How can a nanobody grip a surface that mixes oily side chains, charged groups and polar backbone, while repaying the cost of displacing water? That is the problem posed by this site on a bacterial Mur ligase N-terminal catalytic domain-containing protein. All structures and binding effects here are computed, and none is measured.

Target sequence: MRKVHFISIGGSVMHSLAIELKRLNYVVTGSDDVIYEPSKSSLIENDLYPKELGWHESNIKDDLDFVILGMHARSDNPELKLAKHKK

Starting nanobody: EVQLVESGGGLVQPGRSLTLSCAASGFTVSRYMMGWYRQAPGKQRELVALIFGGVLAYADSVKGRFTISRDNAKNSIYLQMNSLRPEDTALYYCAKLPVYIGGGSGDYDDYWGQGTQVTVSS

Numbering is sequential along each chain, not by an antibody scheme. Mutations are always in the binder, and each candidate is made from the parent sequence, the best design so far.

## Candidate 1

Problem: What does L56N+Y100M do in CDR2 and CDR3?

Solution: Predicted binding is about the same, so the parent sequence stays. Binder position 56 still only grazes target E20. M100 keeps the backbone hydrogen bond to target V67, which needs no particular side chain.

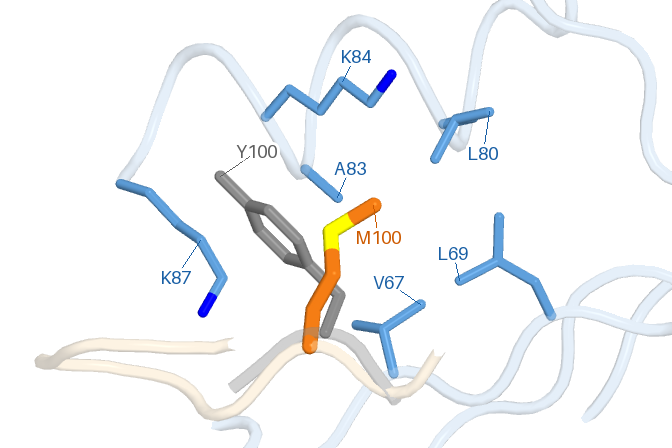
Y100M beside target V67, A83 and K84, with the old side chain gray, the new one orange and target residues blue. Only one of the repeated predictions is pictured each time, with dashes for its possible hydrogen bonds; a bond that most other predictions lack is treated as absent in the text.

## Candidate 2

Problem: How does G102D in CDR3 fare?

Solution: It ties by the score and is dropped. Glycine skims target D65 and K87, and aspartate merely skims L64 and D65, finding no firm partner.

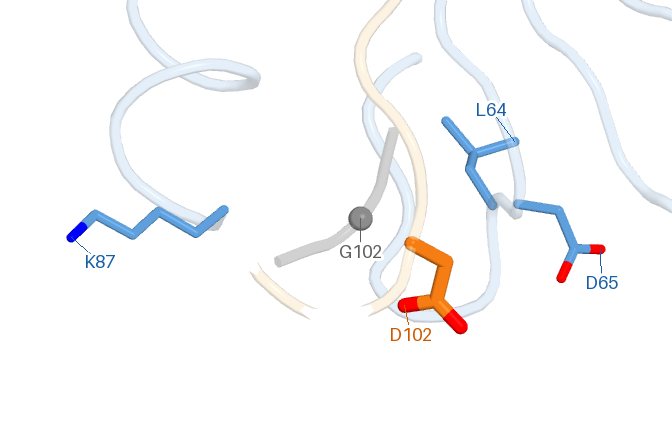
G102D near target L64, D65 and K87.

## Candidate 3

Problem: What follows from P98K+I101F in CDR3?

Solution: The prediction hardly moves, and neither is kept. Lysine rests against target L69 as proline does, while phenylalanine makes less contact with target F66 than isoleucine.

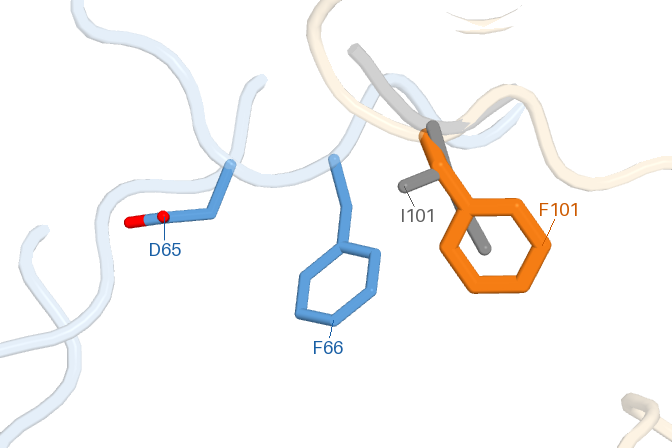
I101F beside target D65 and F66.

## Candidate 4

Problem: What is the effect of I101W+G102I in CDR3?

Solution: The pair is predicted to improve binding greatly and enters the parent sequence. W101 keeps contact with target F66 and reaches R2. Replacing a loosely engaged glycine, I102 nestles against target L64, D65 and A83 and forms a backbone hydrogen bond with D65. Added nonpolar burial and backbone pairing probably help, though neither mutation is tested alone.

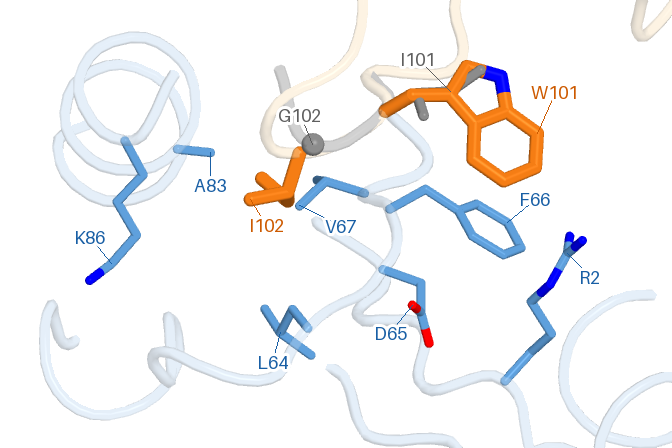
I101W+G102I among target R2, L64, D65, F66 and A83.

## Candidate 5

Problem: What happens with Y100I?

Solution: It is level by the score, so tyrosine stays. Isoleucine preserves the backbone bond to target V67 and contact with L69, trading L80 and K84 for A83 and K87. The aromatic ring seems dispensable.

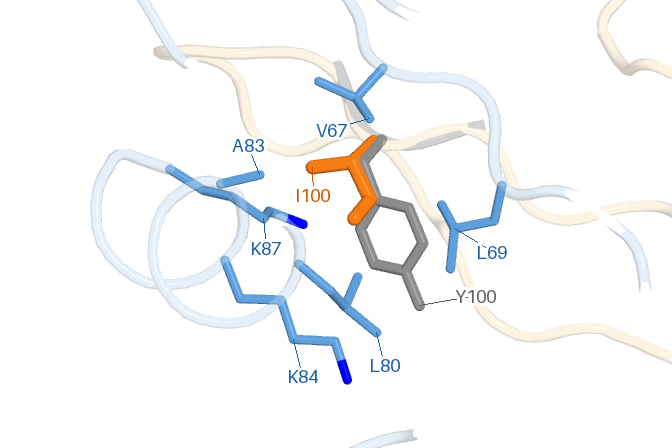
Y100I among target V67, L69, A83 and K87.

## Candidate 6

Problem: How does P98M+Y100V compare?

Solution: Predicted binding is essentially unchanged, and both are set aside. M98 meets target L69 more closely than proline. V100 retains the backbone bond to target V67 but swaps L69 and L80 for A83, apparently an even exchange overall.

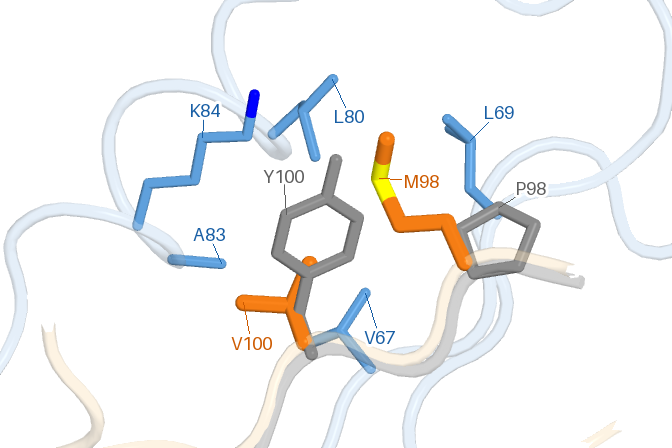
P98M+Y100V beside target V67, L69, A83 and K84.

## Candidate 7

Problem: What does P98R do?

Solution: It is superior by the score and is carried forward. Proline only brushes the target strand, whereas arginine lies against target L69, pairs with its backbone and hydrogen-bonds to the backbone of G70, M71 and A73. Its branched guanidinium tip, rich in hydrogen-bond donors, likely suits this loop's carbonyls.

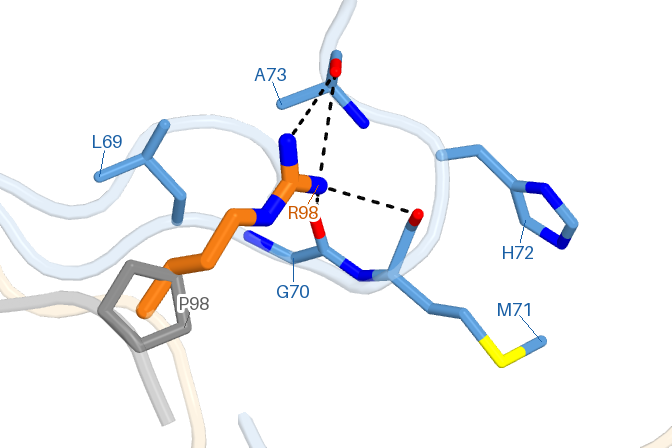
P98R beside target L69, G70, M71 and A73.

## Candidate 8

Problem: What comes of R98K+Y100I?

Solution: This is predicted to impair binding and is discarded. Lysine keeps the charge and the backbone pairing with target L69, but loses the bonds to G70, M71 and A73. I100 trades target K84 for L69, A83 and K87. Since Y100I alone is neutral in an earlier parent sequence, losing arginine is the likelier cause.

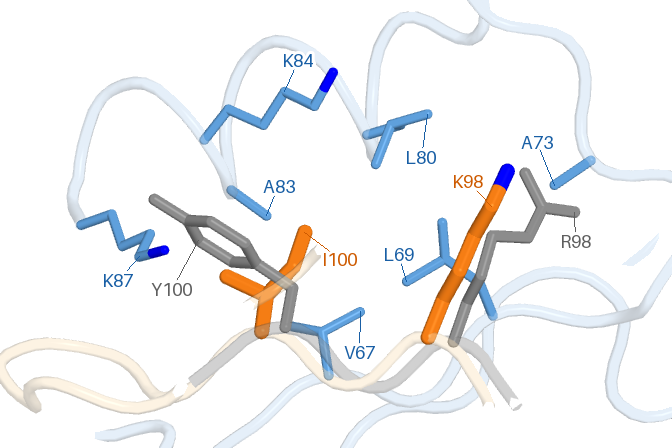
R98K+Y100I near target L69, A73, A83 and K87.

## Candidate 9

Problem: How does G53R+G104S, spanning CDR2 and CDR3, fare?

Solution: It is predicted to improve binding, and both mutations are kept. Neither glycine has a stable target contact, nor does S104, but R53 hydrogen-bonds to target Y26 and the backbone of M1. Arginine's reach plausibly explains the gain, although it is not isolated.

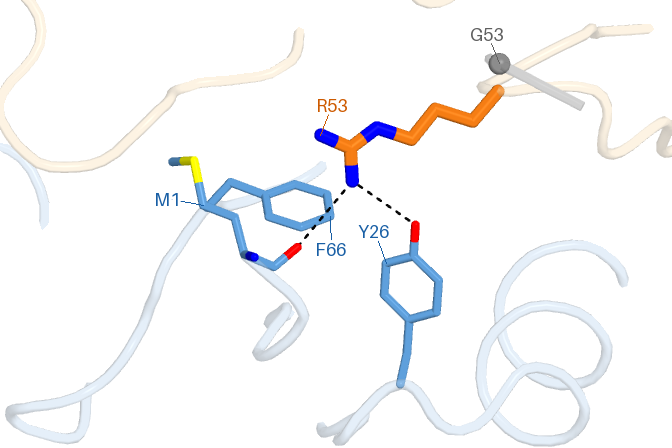
G53R near target M1, Y26 and F66.

## Candidate 10

Problem: What does I102K+Y108W do in CDR3?

Solution: The result is far inferior by the score and is dropped. K102 holds target D65 but loses L64, A83 and K86. W108 gives up tyrosine's hydrogen bond to target K84 while spreading over V67, L69, L80 and A83. Losing isoleucine's fit may outweigh that broader contact, but either mutation could contribute.

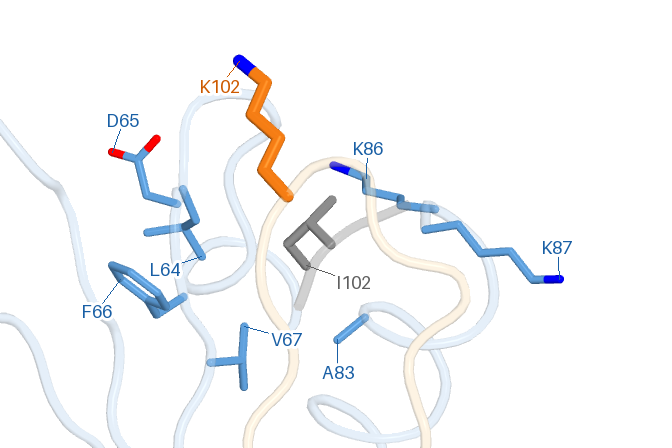
I102K among target L64, D65, A83 and K86.

## Candidate 11

Problem: What about Y58T+Y108D, in CDR2 and CDR3?

Solution: The score calls it a draw, leaving the parent sequence in place. Binder position 58 remains at the fringe of target S12, V13 and S16. D108 replaces tyrosine's packing and hydrogen bond at target K84 with a salt bridge, seemingly of similar worth.

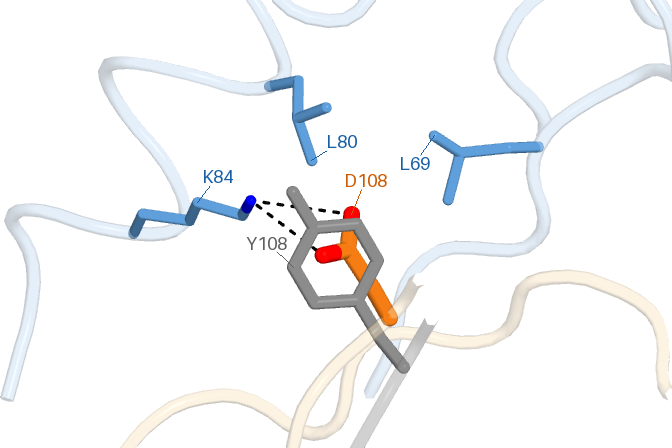
Y108D near target L69, L80 and K84.

## Candidate 12

Problem: What follows from G54E+G106E, in CDR2 and CDR3?

Solution: Superior by the score, this becomes the parent sequence. E54 leans on target L24, where glycine has no lasting contact, while binder position 106 stays unengaged. No salt bridge appears, so the contacts offer only a partial explanation, and the credit cannot be divided.

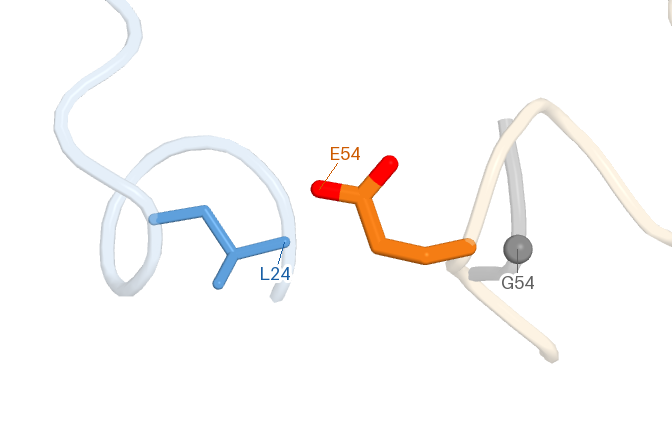
G54E beside target L24.

## Candidate 13

Problem: What is the effect of R98Q?

Solution: It is predicted to impair binding severely, so arginine stays. Glutamine still touches target L69 but loses the backbone pairing there and the bonds to G70, M71 and A73. This lone mutation suggests that a shorter, neutral donor cannot anchor the loop as arginine does.

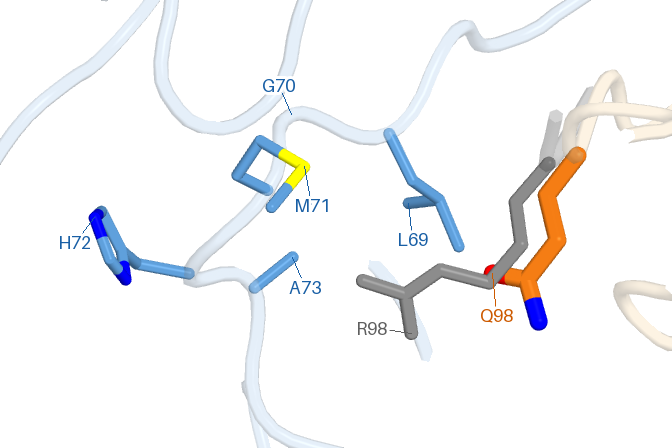
R98Q beside target L69, G70, M71 and A73.

## Candidate 14

Problem: How does Y100I+I102R compare?

Solution: By the score it is far inferior, and neither is kept. R102 gains a salt bridge with target D65 and bonds to the backbone of D62 and L64, yet loses packing against L64, A83 and K86. I100 shifts from target L80, A83 and K84 to L69 and K87. Given the earlier tolerance of Y100I, the likely lesson is that these polar bonds cannot replace I102's nonpolar fit.

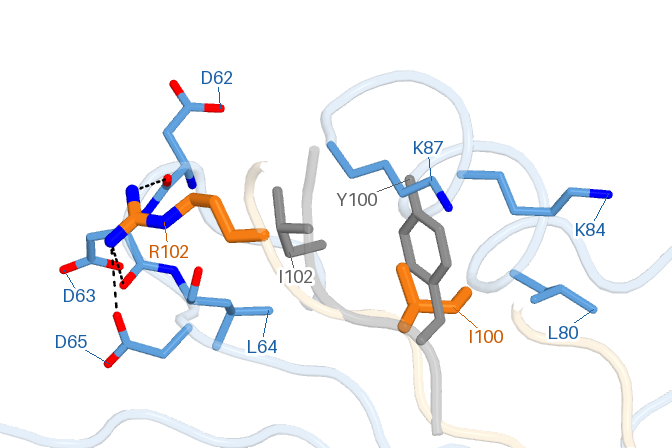
Y100I+I102R among target D62, L64, D65, K84 and K87.

## Candidate 15

Problem: What happens with A59L+I102E, in CDR2 and CDR3?

Solution: The pair is predicted to impair binding sharply and is set aside. Binder position 59 only grazes target S12 and V13 either way. E102 keeps just the backbone bond to target D65, again pointing to lost isoleucine packing, perhaps compounded by repulsion between the acids.

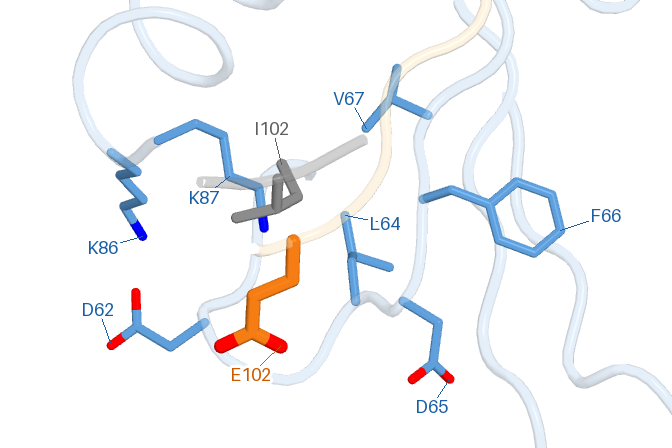
I102E near target L64, D65 and K86.

## Candidate 16

Problem: What does R98P+W101I do?

Solution: Restoring these starting residues is far inferior by the score, so the parent sequence stands. Proline touches target L69 but, lacking both an amide hydrogen and a polar side chain, makes none of arginine's hydrogen bonds. I101 loses target M1 and only brushes F66. Both losses may matter.

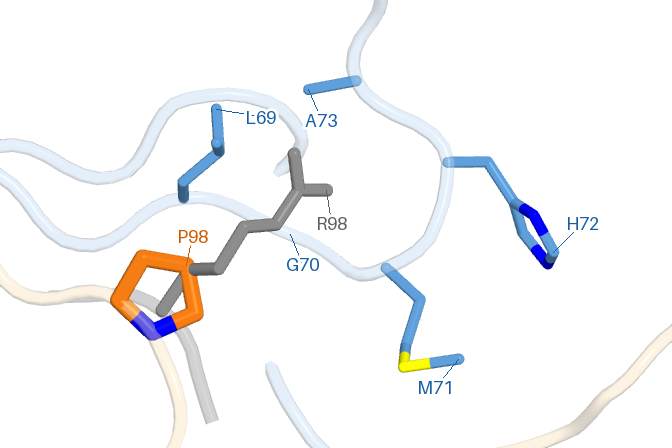
R98P beside target L69, G70, M71 and A73.

## Candidate 17

Problem: How does F52L+R98Q, in CDR2 and CDR3, fare?

Solution: It is predicted to impair binding greatly and is discarded. The smaller L52 loosens contact with target F66, and Q98 again forfeits the hydrogen bonds to target L69, G70, M71 and A73. R98Q alone already causes a large drop, so the effect of F52L is unclear.

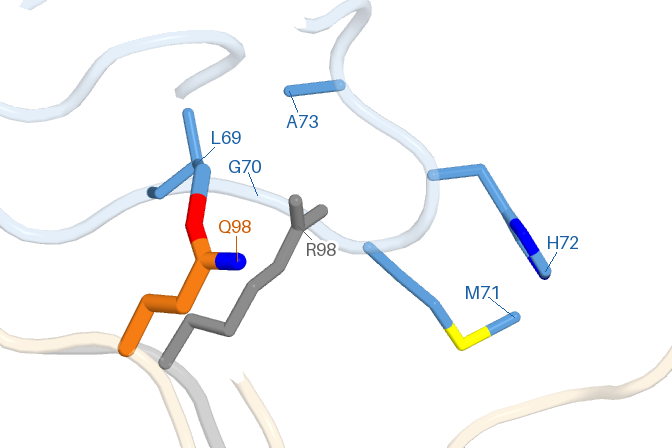
R98Q with target L69, G70, M71, H72 and A73.

## What this target wants

The best design is candidate 12, far superior to the start by the score and with a confidently predicted interface. It carries G53R+G54E+P98R+I101W+G102I+G104S+G106E.

Final nanobody: EVQLVESGGGLVQPGRSLTLSCAASGFTVSRYMMGWYRQAPGKQRELVALIFREVLAYADSVKGRFTISRDNAKNSIYLQMNSLRPEDTALYYCAKLRVYWIGSSEDYDDYWGQGTQVTVSS

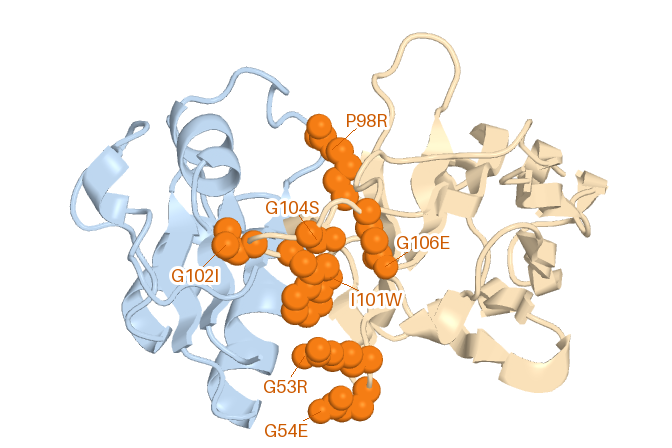
The final complex, with the target pale blue, the binder pale orange and side chains that differ from the start as orange spheres.

The predictions favor a CDR3 whose backbone at positions 98, 100 and 102 pairs with target L69, V67 and D65. Along it, they favor arginine at 98 to bond with the target's loop backbone, and bulky tryptophan at 101 together with nonpolar isoleucine at 102. Binder position 100 accepts several hydrophobic side chains, and 108 can meet target K84 with tyrosine or aspartate.

In CDR2, the predictions favor designs with long side chains at 53 and 54 reaching target M1, Y26 and L24, though each arrives with a second mutation. Binder L47, L50, V55 and A57 cover the target helix around V13 and L17, and binder Y37 and R45 meet target M71, but none of these is varied.

By these predictions, the changes to avoid are replacing R98, even with lysine, and exchanging I102 for a charged residue, even one that gains a salt bridge.